Side-chain replacements in a minibinder against an FMN reductase family protein

Our target is an NADPH-dependent FMN reductase family protein from Bacillota.

Target sequence: MTKKIGILVGSLRKDSLNKIVAKQLAELFPADYTVSFIEIGDLPVYNEDLEIDGVESYNRFRKEMKEQDAYIFITPEYNRGMPASLKNAIDVGSRPWGESVWPGKPVLVGSVSPAGISGALANHQIRQSLVFGDSPVMAQPELYIDASKAIGEDGKVVPASVGFLQTIADSFVAFINKNSN

Starting binder sequence: RPPTAKELEEFEALMERHREEFEEDLEEMIEEFQGENALTEEDIQAFEDFFEERMEEIRENFYASFQ

Predicted complex (target, then binder):
Amino acid sequence: MTKKIGILVGSLRKDSLNKIVAKQLAELFPADYTVSFIEIGDLPVYNEDLEIDGVESYNRFRKEMKEQDAYIFITPEYNRGMPASLKNAIDVGSRPWGESVWPGKPVLVGSVSPAGISGALANHQIRQSLVFGDSPVMAQPELYIDASKAIGEDGKVVPASVGFLQTIADSFVAFINKNSN
Amino acid sequence: RPPTAKELEEFEALMERHREEFEEDLEEMIEEFQGENALTEEDIQAFEDFFEERMEEIRENFYASFQ
């Protein structure tokens, strides 16, 4: 049976380094995995009053997330933290009460940054947020990408980093299988 | 309605487990990033501030769920 993985990318810019890494990672999963990207840029900042009349993008997002067997977060780091886009997506997915998309779904968190700690603060902030959401979060190996070294002048992920991403993908496949029983 | 004593006990145990996990995450980052790429005092403080804010938010949501 085909497993479905939904990727959330925290950088909304079309040609972001996070998107480049996320696209490369998506290609490295086995053929019996369907990997897709979940739009988060159209989610209004979460406000419980908006639930009264409903929000089409919230409904679309929640439906898409519920259809996934597992999630991947690929995040930049802004001001030593996760981007507002991903914080908002986490909040939207946690509501309504009793209908959260997060419990029981295996998660991989990766960070991509040209800075020296490769987005590690945002990475761990997202991990912690999803642990609180009752997601099983893959602890090892850790996915930190120094974009200044991992992406070549041609705008592609360099071969050594593709090899690392393959190791990550293989590990996440094993993690999904262990947590999908 | 107020939470039961059992619900409070389970919640506080959960919060303690999350604090332990936070401390492990911070230690792992400190070990991973050393030398010129070491976490600064500001990096550590930002991570601690995030954690405390999240713990407060989770506690507020816990009590709100009983109203």
């Amino acid at each position: 049976m085909t497993k479905k993985i939904g990727i959330l990318v925290g950088s909304l810019r079309k040609d972001s380094l996070n998107k480049i890494v996320a696209k490369q990672l998506a290609e490295l999963f086995p053929a019996d995995y369907t990997v897709s990207f979940i739009e988060i840029g159209d989610l209004p900042v979460y406000n419980e009053d908006l639930e009264i009349d409903g929000v089409e993008s919230y409904n679309r997002f929640r439906k898409e997330m519920k259809e996934q067997d597992a999630y991947i977060f690929i995040t930049p780091e802004y001001n030593r933290g996760m981007p507002a886009s991903l914080k908002n997506a986490i909040d939207v997915g946690s509501r309504p009460w009793g209908e959260s998309v997060w419990p029981g779904k295996p998660v991989l968190v990766g960070s991509v940054s040209p800075a020296g700690i490769s987005g590690a603060l945002a990475n761990h902030q997202i991990r912690q947020s999803l642990v609180f959401g009752d997601s099983p979060v893959m602890a090892q190996p850790e996915l930190y990408i120094d974009a200044s070294k991992a992406i070549g002048e041609d705008g592609k992920v360099v071969p050594a980093s593709v090899g690392f991403l393959q190791t990550i993908a293989d590990s996440f496949v094993a993690f999904i299988n262990k947590n999908s029983n | 309605r107020p939470p039961t004593a059992k619900e409070l006990e389970e919640f506080e145990a959960l919060m303690e487990r999350h604090r332990e996990e936070f401390e492990e995450d911070l230690e792992e980052m400190i070990e991973e990033f050393q030398g010129e790429n070491a976490l600064t005092e500001e990096d550590i403080q930002a991570f601690e501030d995030f954690f405390e804010e999240r713990m407060e938010e989770i506690r507020e949501n816990f009590y709100a769920s009983f109203q």

Every structure and binding effect here is a computed prediction, not a measurement.

1. We begin by changing the binder's Phe33 to Ser and Arg54 to Lys. Phe33, in the loop between the helices, rests against target Ile117, Ala120 and Tyr144; Arg54, on the second helix, touches target Phe132 near the like-charged Lys87. The predicted effect is strongly negative, so we keep the starting design. The mutant has no reliable placement, perhaps because serine cannot cover a hydrophobic patch.

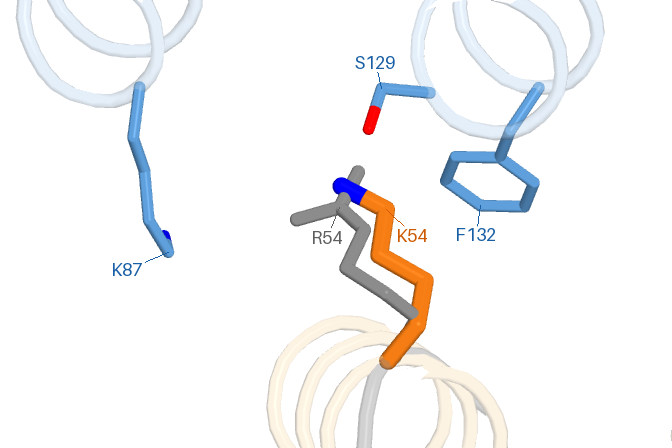
Arg54 to Lys beside target Lys87, Ser129 and Phe132, with the old side chain gray, the new one orange and target residues blue. Each close-up shows one of several predicted models, with close polar atoms joined by dashes; only those that persist from model to model count as bonds in the text.

2. Next come Asp43 to Glu and Phe47 to Asp, on the second helix. Asp43 forms a salt bridge with target Arg80 and touches Leu121; Phe47 lies against target His124 and Gln125. This mutant ranks far worse and is dropped. Its binding geometry is uncertain, but burying a charge in place of a ring is probably costly.

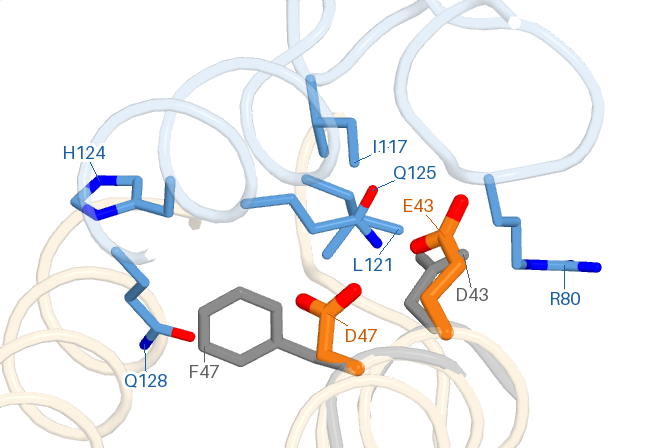
Asp43 to Glu and Phe47 to Asp, overlaid on the earlier pose, near target Arg80, Leu121, His124 and Gln125.

3. On the first helix, we change Asp25 to Ser and Glu28 to Gln. Asp25 hydrogen-bonds to target His124, while Glu28 sits near target Glu142. The pair is expected to enhance affinity and is carried forward. Ser25 keeps the hydrogen bond, and Gln28 contacts both target residues. Relief of repulsion between the glutamates is a plausible reason.

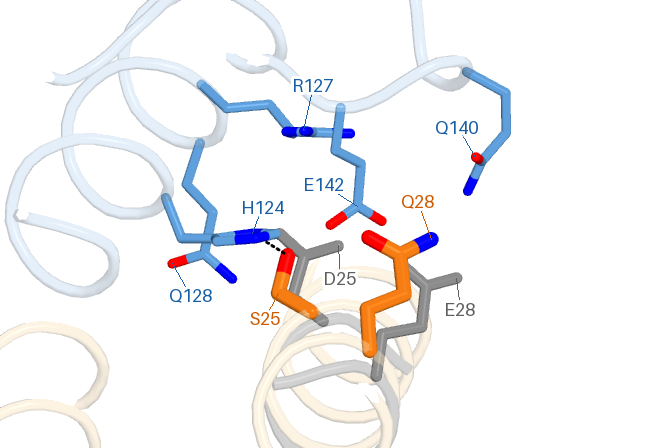
Asp25 to Ser and Glu28 to Gln near target His124, Gln128 and Glu142.

4. Now take His18 to Gln and Arg54 to Phe. His18, on the first helix, touches target Phe132, and Arg54 still neighbors target Lys87. The mutant ranks far better, becoming the best design so far. Gln18 hydrogen-bonds to the side chain and backbone of target Gln128, while Phe54 settles against target Gln128, Ser129 and Phe132. Hydrogen bonding, aromatic packing and reduced repulsion may all contribute; we cannot divide the credit.

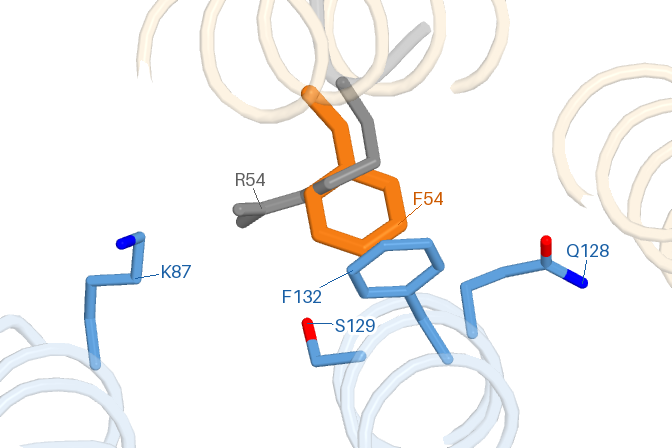
Arg54 to Phe among target Lys87, Gln128, Ser129 and Phe132.

5. Here Gln18 to His accompanies Phe33 to His. Gln18 bonds to target Gln128, and Phe33 covers target Ile117, Ala120 and Tyr144. The combination is predicted to be very damaging, and neither replacement stays. His18 touches target Gln128 without hydrogen bonds, and His33 misses target Ala120. Either loss could matter.

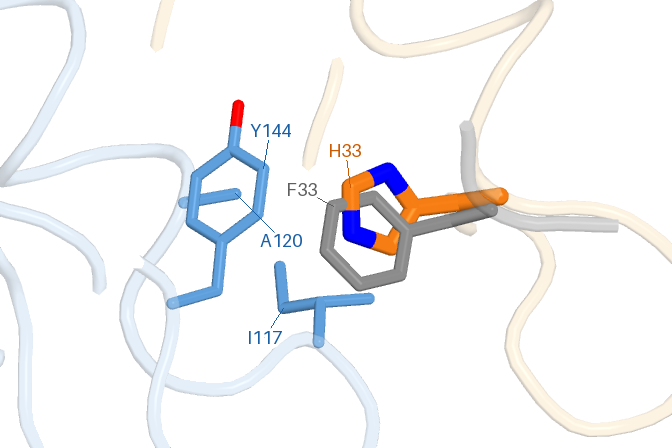
Phe33 to His beside target Ile117, Ala120 and Tyr144.

6. Consider Phe51 to Asp and Glu57 to Arg, on the second helix. Phe51 only grazes target Gln128; Glu57 forms a salt bridge with target Lys87, near Asp91. Affinity is expected to fall sharply, so we move on without them. No dependable complex emerges. Arginine may repel target Lys87, and aspartate may disturb the binder's own core.

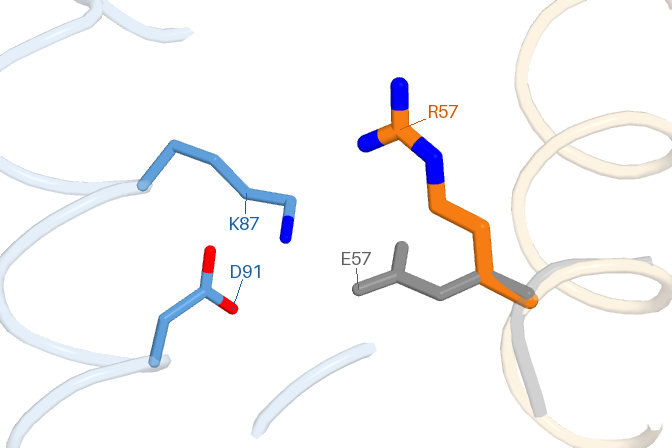
Glu57 to Arg, overlaid on the earlier pose, near target Lys87 and Asp91.

7. This mutant combines Gln18 to Asn with Phe47 to Val, shortening side chains that meet target Gln128 and Phe132, and His124 and Gln125, respectively. It ranks far worse and is set aside. Asn18 retains only target Phe132, while Val47 touches target Leu121 instead. Both seem too short to reach all their former partners.

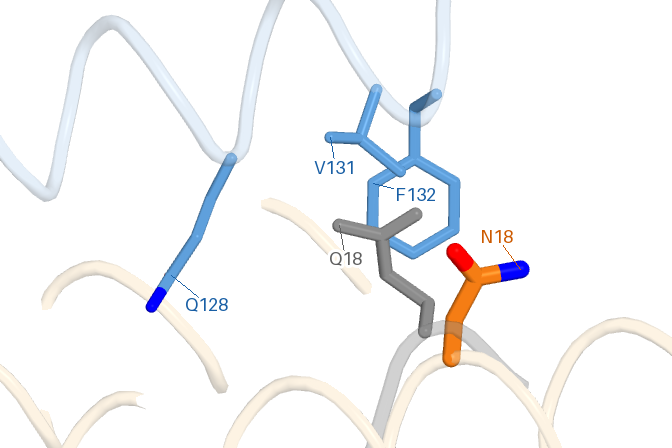
Gln18 to Asn near target Gln128, Val131 and Phe132.

8. What about Phe33 to Met with Ala46 to Trp? Phe33 occupies the target patch around Ile117; Ala46, on the second helix, touches target Arg80. The predicted effect is strongly negative, and we keep neither. Without a trustworthy pose, we can only suspect that methionine substitutes poorly for the ring or that tryptophan crowds its surroundings.

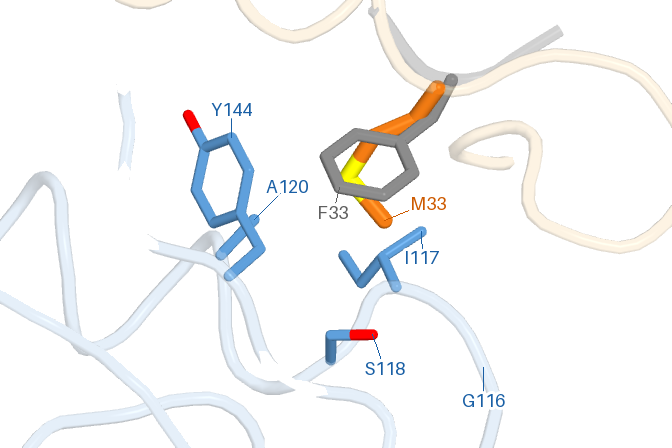
Phe33 to Met, overlaid on the earlier pose, near target Ile117, Ala120 and Tyr144.

9. We turn to Glu32 to Thr and Phe47 to Thr. Glu32, ending the first helix, leans on target Tyr144, and Phe47 on target His124 and Gln125. These replacements are expected to reduce affinity greatly and are discarded. Thr32 merely brushes target Glu142 and Tyr144, and Thr47 hardly reaches target Leu121, suggesting that the interface is underfilled.

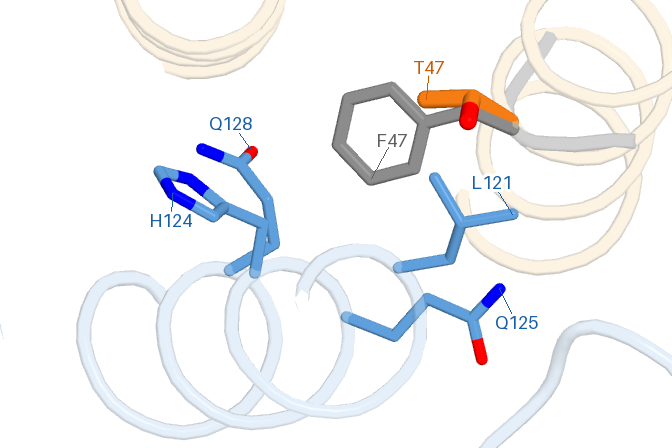
Phe47 to Thr beside target Leu121, His124 and Gln125.

10. Phe33 to Ser now accompanies Phe54 to Ser. The first ring meets the target around Ile117, the second around Phe132. The mutant ranks far worse than the best design so far, so both rings stay. It cannot be placed with confidence, plausibly because two hydrophobic anchors disappear together.

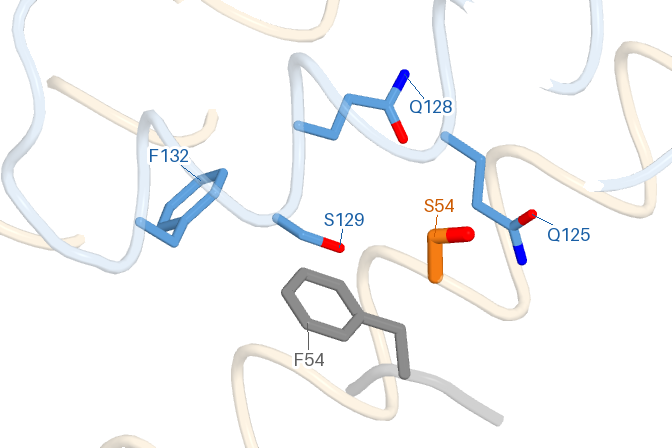
Phe54 to Ser near target Gln128, Ser129 and Phe132.

11. On the first helix, we try Phe22 to Leu and Ser25 to Ala. The backbone of Phe22 hydrogen-bonds to target Gln128, and Ser25 bonds to target His124 and Gln128. The pair is predicted to be highly damaging and is dropped. Ala25 still touches target His124 and Leu22 skims target Gln128, but those bonds vanish, as do two from binder Gln18 and Glu21. The polar network appears to loosen.

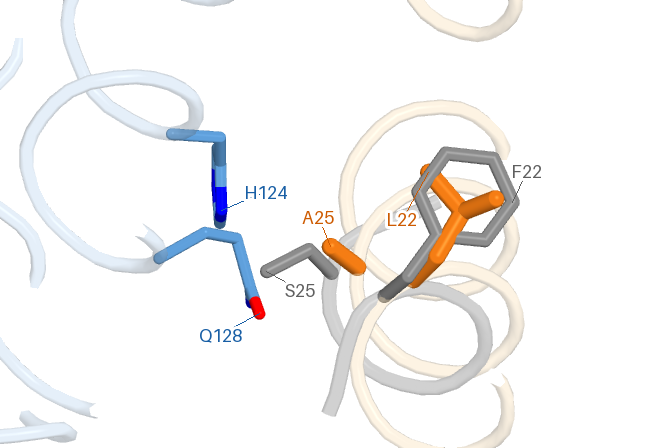
Phe22 to Leu and Ser25 to Ala beside target His124 and Gln128.

12. In the loop, we change Phe33 to Val and Leu39 to Lys. Phe33 covers target Ile117, Ala120 and Tyr144, whereas Leu39 just reaches that isoleucine. A large loss of affinity is predicted, and neither is retained. The binding arrangement is unresolved; reduced bulk and added charge may both suit this nonpolar patch poorly.

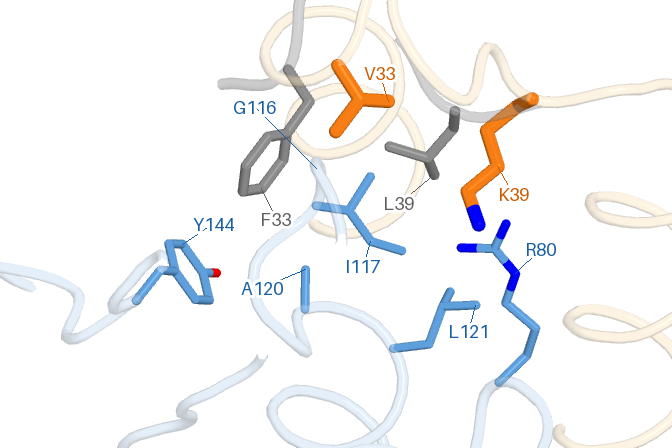
Phe33 to Val and Leu39 to Lys near target Arg80, Ile117, Ala120 and Tyr144.

13. Next are Phe33 to Ile and Phe54 to Arg, replacing the rings against the target's Ile117 and Phe132 patches. This mutant ranks far worse and is not kept. It has no convincing pose. Arginine may restore repulsion with target Lys87, so we cannot judge isoleucine separately.

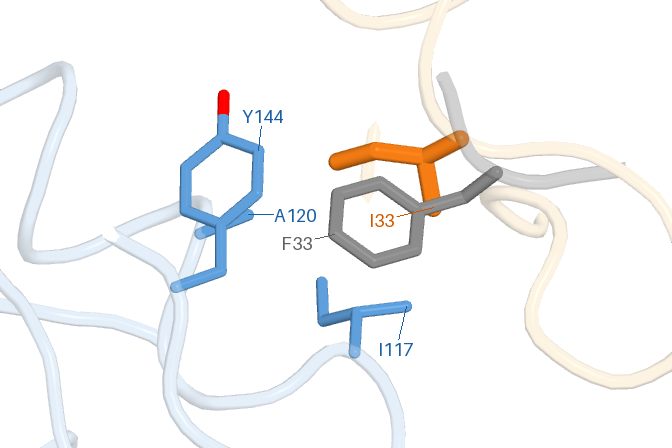
Phe33 to Ile beside target Ile117, Ala120 and Tyr144.

14. Leu39 to Tyr and Phe51 to Arg alter residues that only lightly touch target Ile117 and Gln128, respectively. The predicted effect is strongly negative, leaving the best design so far unchanged. Tyr39 contacts target Ile117 and Leu121, but Arg51 finds no lasting partner, and the binder's backbone loses hydrogen bonds to target Gln128. As in mutant 6, a charge at position 51 may unsettle packing between the helices.

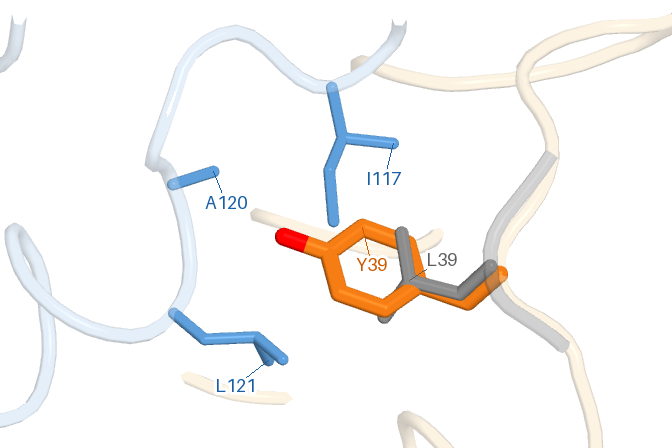
Leu39 to Tyr near target Ile117, Ala120 and Leu121.

15. Now consider Glu21 to Tyr and Phe50 to Trp, one on each helix. Glu21 touches target Val131 and bonds through its backbone to target Gln128; Phe50 meets target Met82, Gln125 and Gln128. The pair is predicted to be advantageous, and we keep it. Tyr21 lies across target Arg127, Gln128 and Val131, while Trp50 retains the old partners. Broader aromatic coverage may explain the gain, though neither replacement is tested alone.

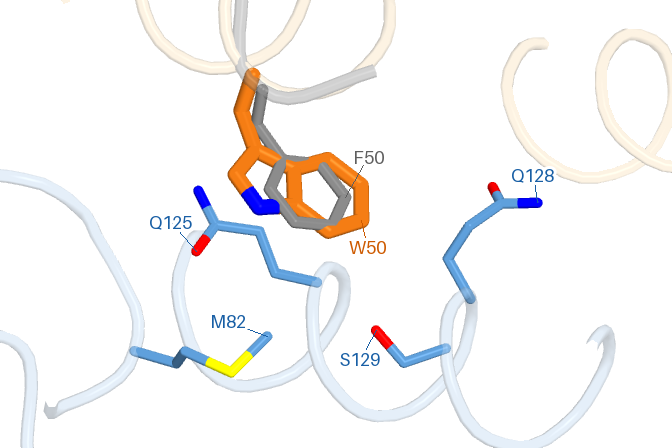
Phe50 to Trp among target Met82, Gln125, Gln128 and Ser129.

Mutant 15 is the best design overall, ranking far better than the start. It carries His18 to Gln, Glu21 to Tyr, Asp25 to Ser, Glu28 to Gln, Phe50 to Trp and Arg54 to Phe.

Final binder sequence: RPPTAKELEEFEALMERQREYFEESLEQMIEEFQGENALTEEDIQAFEDWFEEFMEEIRENFYASFQ

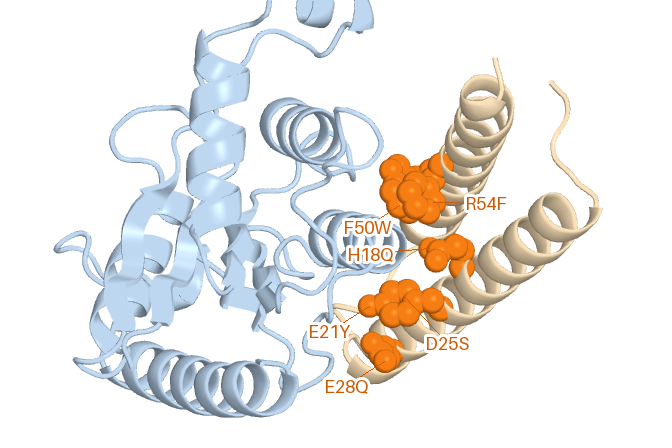
The final complex, with the target pale blue, the binder pale orange and side chains that differ from the start as orange spheres.

So what does this target want? The predictions favor aromatic binder residues along its surface from Ile117 to Phe132: Phe33 at one end, Phe47 and Trp50 in the middle, and Tyr21 and Phe54 at the other. Beside them, they favor neutral polar side chains, with Gln18 bonding to target Gln128, Ser25 bonding to target His124, and glutamine at binder position 28. The binder's Asp43 and Glu57 supply salt bridges to target Arg80 and Lys87.

Because replacements come in pairs, advice on single positions is an inference. Still, the predictions favor keeping the binder's rings at 33, 47 and 54 over smaller or more polar substitutes, avoiding charge at 51, preserving the hydrogen bonds around target Gln128, and keeping positive side chains away from target Lys87.